Q: A tyrosine sits on a helix of this bacterial DUF2188 domain-containing protein, among lysines and arginines. The target's sequence is: MEDKMPYKEYHLTINKQGCKVKKANAQKAVKVFSTKYSALQYARKLAKNQKAELVIHSSDGKIQDKRSFGNDPCPPKDKR

The starting minibinder, 77 residues long, is: SLSVREQAEIFFSAFVAAGGSEDAYIRLHIDIVDLFERNGISERVSERFLDSIMAASAGERDAIFDDFLRRVDRALQ

A model of the two together, with the target as the first chain:
């Protein structure tokens, strides 16, 4: 079947206006959060579900972390 | 290899050394979530800690981290 998936990239920015998750090249955020934890957890789940890349930005706009979920087969194990 | 506790201590120490800035908080968040994911520890434990640290003054951070370590120890029993 298809080995290639459409490239999807989400960006997490954390600044004075709040914590935003947005799709690459989108003008508006997919969602805005009041807490950094919620934004980061949402962004990870979204990127995993979409098999996308997640880019996390530092406060100055530079890339602080970048990871791909397209080739990551290892989801979290059991809940406790 | 380092235990979960020892790794968490390293990540927290780095956060404190960086002055608890927003960028340091982002790094701490990423590292703690990755650590828990690798070790199958409940997201509830990391959420409590990370939310508390975000809201805390510098003087409150050690007590919050000590509580977090106790919860990590219980989760690993």
């Amino acid at each position: 079947m298809e080995d290639k998936m459409p490239y999807k990239e989400y960006h997490l920015t954390i600044n004075k206006q709040g914590c935003k998750v947005k799709k690459a090249n989108a003008q508006k955020a997919v969602k805005v959060f009041s807490t950094k934890y919620s934004a980061l957890q949402y962004a990870r789940k979204l990127a995993k579900n979409q098999k996308a890349e997640l880019v996390i930005h530092s406060s100055d706009g530079k890339i602080q972390d970048k990871r791909s979920f397209g080739n990551d087969p290892c989801p979290p194990k059991d809940k406790r | 290899s380092l235990s979960v506790r020892e790794q968490a201590e390293i990540f927290f120490s780095a956060f404190v050394a960086a002055g608890g800035s927003e960028d340091a908080y982002i790094r701490l968040h990423i590292d703690i979530v990755d650590l828990f994911e690798r070790n199958g520890i409940s997201e509830r434990v990391s959420e409590r800690f990370l939310d508390s640290i975000m809201a805390a003054s510098a003087g409150e951070r050690d007590a919050i981290f000590d509580d977090f370590l106790r919860r990590v120890d219980r989760a690993l029993q």

How do they meet?

A: Binder helix 3 lies against that tyrosine, Y37, while helix 2 spans the target's helix and strands. Every structure and outcome here is a computed prediction, not a measurement. Each candidate alters the baseline, the best binder so far.

Q: Binder D23 touches target S58 and hydrogen-bonds to S59 and Q64. Does D23R sacrifice binding strength?

A: Yes, predicted strength is sacrificed. No reliable pose emerges, perhaps because the aspartate's hydrogen bonds matter in this design.

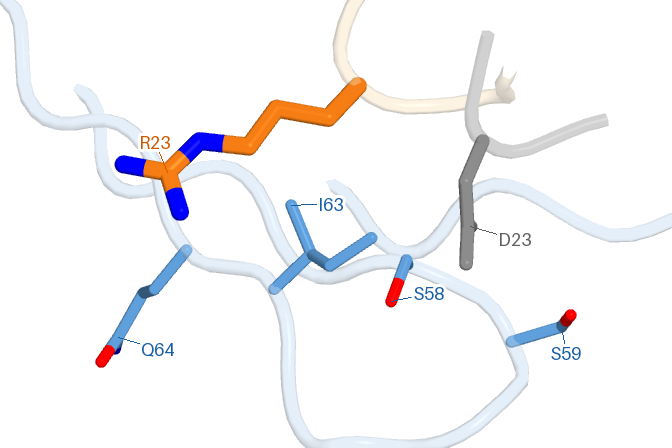
D23R, with the old side chain gray, the new one orange, and target S58, S59, I63 and Q64 blue. Here and below, any dashes link polar atoms that lie close in one sampled model; the discussion ignores those that don't recur across predictions.

Q: Binder S46 makes no steady target contact. Does S46D make the binder stickier?

A: No, it is predicted to be less sticky, with its placement uncertain. The position may tolerate added size or charge poorly.

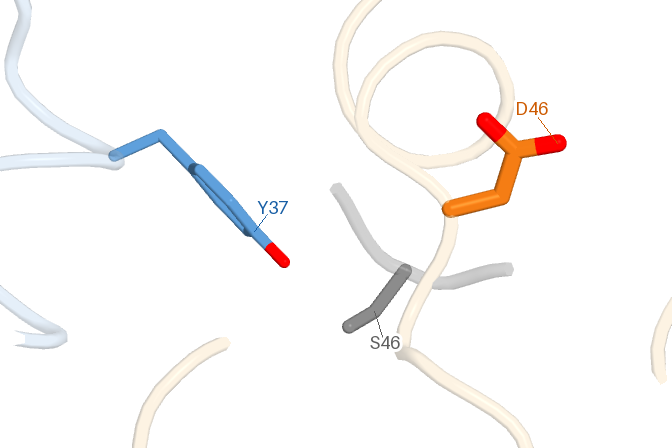
S46D beside target Y37.

Q: Binder I30 touches target I56 and D65, and binder M54 touches target K36. With I30F and M54E as the only differences, would binding remain the same?

A: No, predicted binding increases greatly, making this the baseline. F30 nestles against target L40, R44, L54, I56 and R67, and E54 forms a salt bridge with target K36, though binder D23 loses its hydrogen bonds. Fuller packing and charge pairing could both contribute.

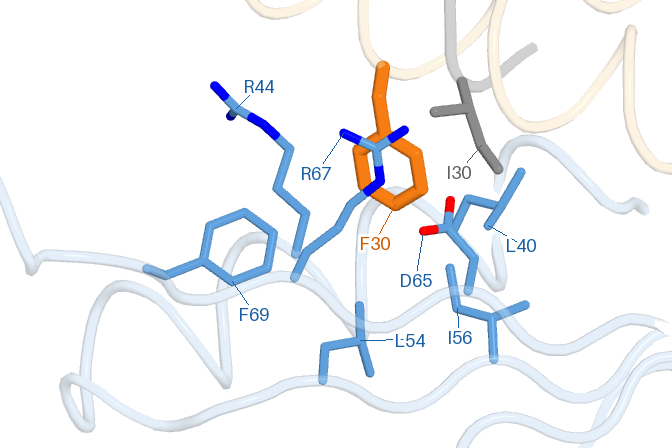
I30F among target L40, R44, L54, I56 and R67.

Q: Binder E22 and Y25 both touch target K36, the glutamate through a salt bridge. Is E22N with Y25Q harmful or helpful?

A: Very harmful, the predictions suggest, leaving no dependable pose. Losing the charge, the ring or both may be responsible.

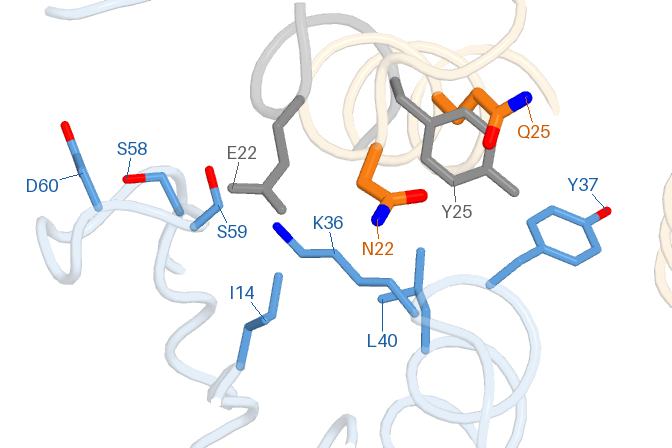
E22N and Y25Q near target I14, K36 and L40.

Q: Binder I26 rests on target I14, L40 and I56, and binder E43 pairs with target K45. Do I26H and E43H strengthen the hold?

A: No, modelled binding gets far weaker, and the binder cannot be placed reliably. Polar histidine may suit that greasy patch poorly, but the lost charge pair could also matter.

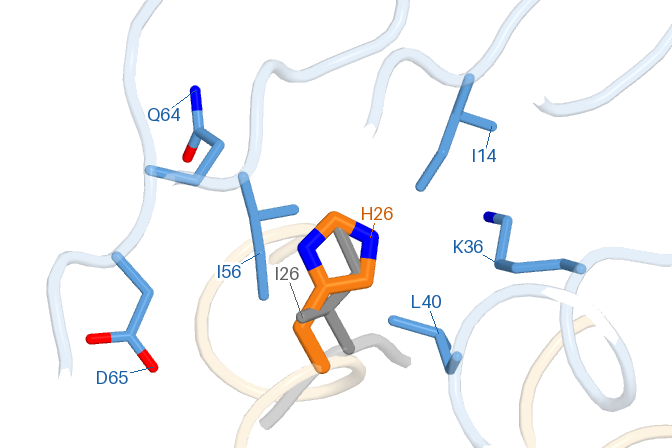
I26H near target I14, L40 and I56.

Q: Binder D23 now touches target I63, while binder F36 has no steady partner. What would you anticipate from D23R with F36V?

A: Essentially no change in predicted binding, so the baseline stays. R23 touches target Q64, and V36 has no steady contact. With its hydrogen bonds already gone, the aspartate may be easier to replace.

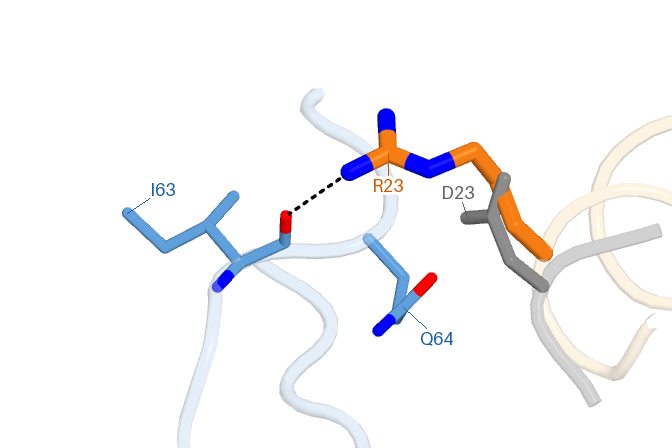
D23R beside target I63 and Q64.

Q: Binder S46 just grazes target Y37. Does S46F sacrifice binding strength?

A: Yes, a great deal of predicted strength is lost. No trustworthy pose remains; as with aspartate, the side chain may be too large.

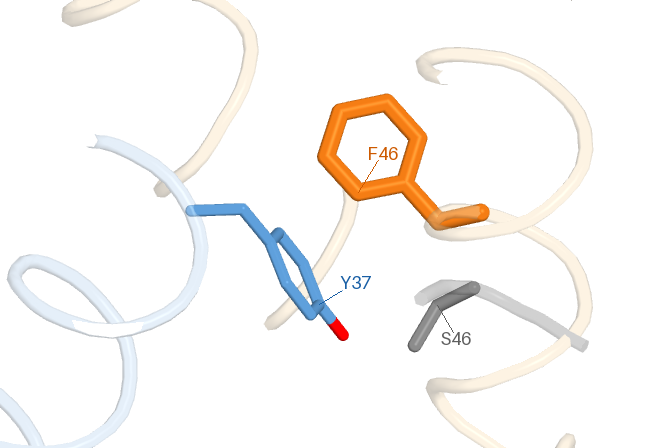
S46F next to target Y37.

Q: Binder D51 only brushes target T35 and Y37. Does D51R make the binder stickier?

A: Yes, stickier by prediction, and it joins the baseline. R51 lies against target Y37 and hydrogen-bonds to S38. Its longer reach probably helps, even though the salt bridges to target K36 disappear.

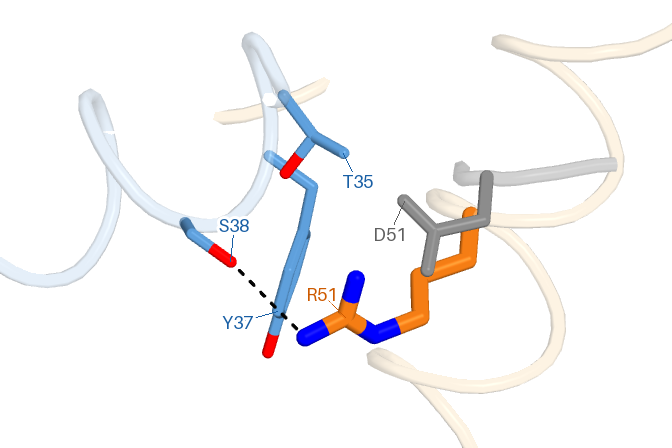
D51R with target T35, Y37 and S38.

Q: Binder F30 sits among target L40, R44, L54, I56 and R67. With F30Q alone, would binding remain the same?

A: No, it is expected to decrease. Q30 hydrogen-bonds to target R44 and touches I56 and R67, but misses the leucines, suggesting that hydrophobic packing matters more here.

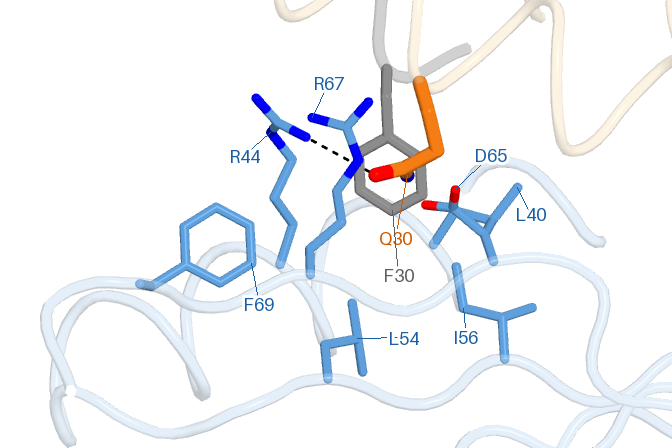
F30Q amid target L40, R44, L54, I56 and R67.

Q: Binder E22 contacts target I14, S58 and S59, while binder E54 hydrogen-bonds to the target backbone at K36 and Y37. Is E22S with E54Q harmful or helpful?

A: Harmful, by prediction. S22 scarcely reaches the target, and Q54 keeps the bond to target Y37 but loses that to K36. Less contact or less negative charge could explain it.

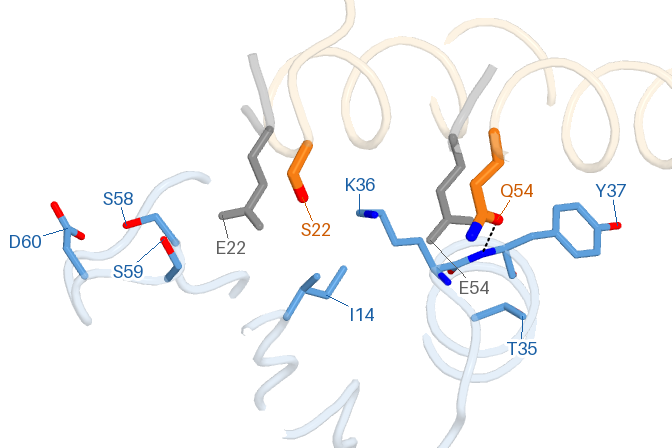
E54Q and E22S near target I14, K36, Y37 and S59.

Q: With binder E22 by target S59 and binder F30 against the target's leucines, do E22Q and F30G strengthen the hold?

A: No, computed binding gets weaker. Q22 hydrogen-bonds to the backbone of target I14, while G30 makes almost no contact. The missing ring is a plausible cause, though this candidate does not isolate it.

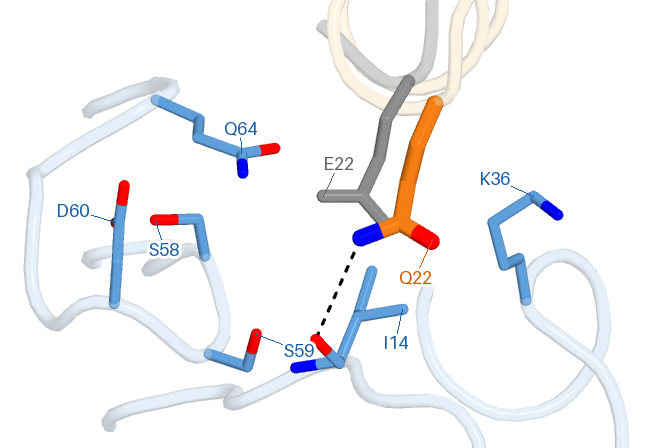
E22Q near target I14, K36, S58 and S59.

Q: Binder D23 now only skims target I63, and binder S46 lacks steady contact. What would you anticipate from D23R with S46A?

A: A predicted improvement, and both enter the baseline. R23 hydrogen-bonds to the backbone of target Q64, and binder E22 regains its salt bridge with target K36. A46 has no steady partner but may stabilize its helix, so either change could be responsible.

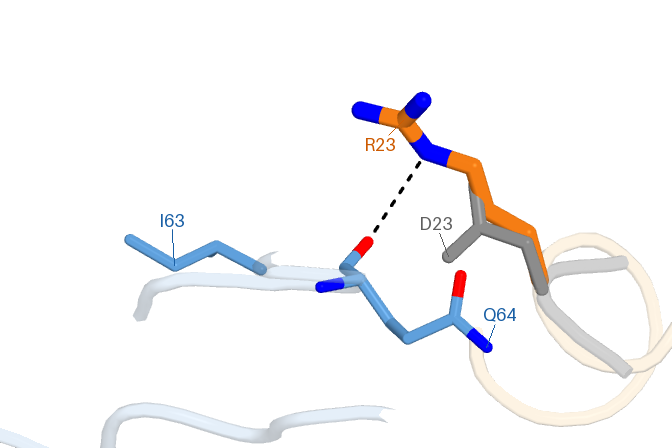
D23R alongside target I63 and Q64.

Q: Neither F12 nor A46 of the binder steadily contacts the target. Do F12Y and A46G sacrifice strength?

A: No, predicted strength is about preserved, and the baseline stands. Neither new residue engages the target, although that regained salt bridge and binder R23's hydrogen bond drop out.

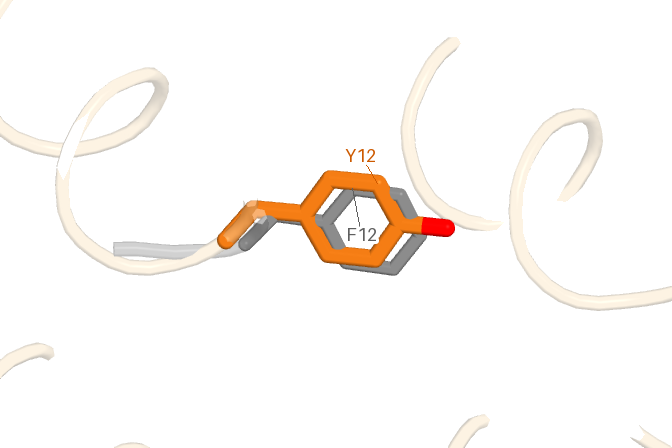
F12Y, with no target residue close enough to draw.

Q: Binder E22 contacts target I14, K36 and Q64, and binder Y25 leans on target K36 and L40. Do E22F and Y25R make the binder stickier?

A: No, less sticky as modelled. F22 touches target I14, I56, H57, S58 and I63, but R25 hardly reaches target K36. The new packing may not repay the lost salt bridge and tyrosine contacts.

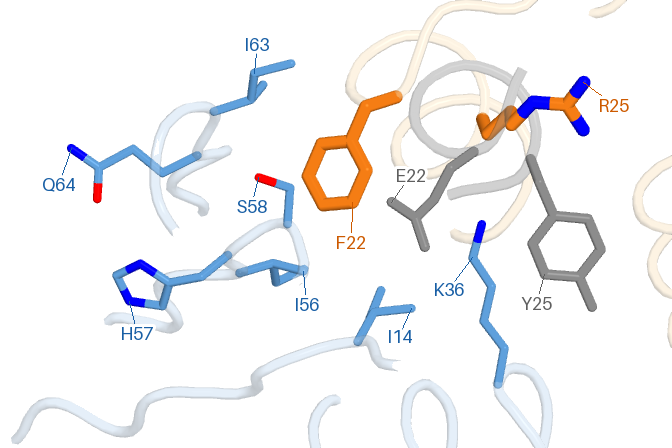
E22F and Y25R near target I14, K36, I56 and I63.

Q: Binder E47 and R51 touch target Y37, the arginine also hydrogen-bonding to target S38. With only E47R and R51Y, would binding remain the same?

A: No, it is predicted to decrease. The new residues keep those same contacts, so the contacts do not explain the decline.

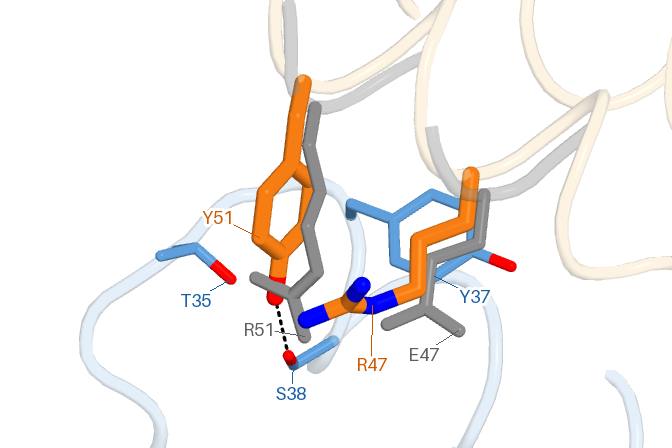
R51Y and E47R by target T35, Y37 and S38.

Q: Binder E22 pairs with target K36, and binder E37 with target R44 and K48. Is E22T with E37Y harmful or helpful?

A: Apparently harmful to predicted binding. T22 touches only target I14, and the new tyrosine merely grazes target K48. The lost salt bridges are a likely reason.

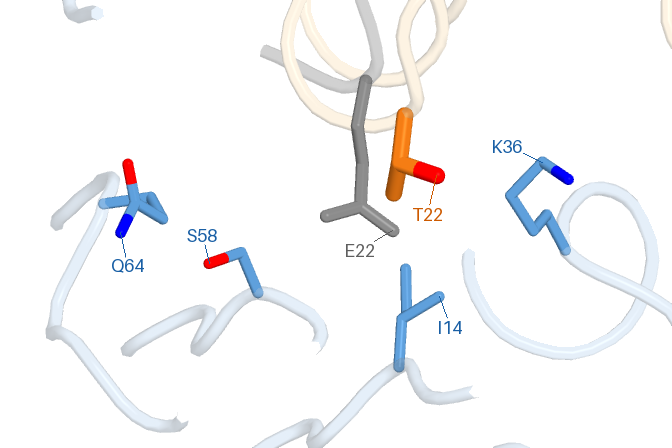
E22T near target I14, K36, S58 and Q64.

Q: Which candidate ranks best overall?

A: The one carrying D23R, I30F, S46A, D51R and M54E, predicted to bind far better than the start, with a confidently modelled interface: SLSVREQAEIFFSAFVAAGGSERAYIRLHFDIVDLFERNGISERVAERFLRSIEAASAGERDAIFDDFLRRVDRALQ

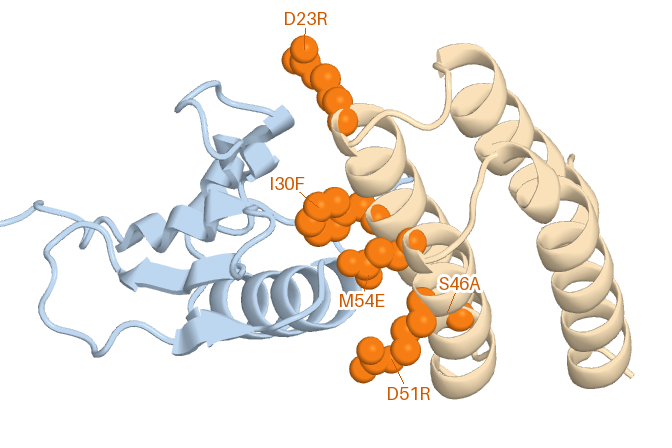
The whole final complex, target pale blue and binder pale orange, with side chains that differ from the start as orange spheres.

Q: What does this target want from a binder?

A: The predictions favor a hydrophobic center, with binder I26 and F30 covering target L40 and I56, and binder Y25 alongside. Around it, they favor acidic E22, D34, E37, E43 and E54 facing the target's K36, R44, K45 and K48, plus R51 reaching target Y37 and S38. Single changes support F30 and R51; the rest is inferred from contacts and paired changes.

They disfavor glutamine at binder position 30, anything much larger than serine at 46, and combinations that strip away those acids. Arginine at 23 appears to depend on the surrounding design.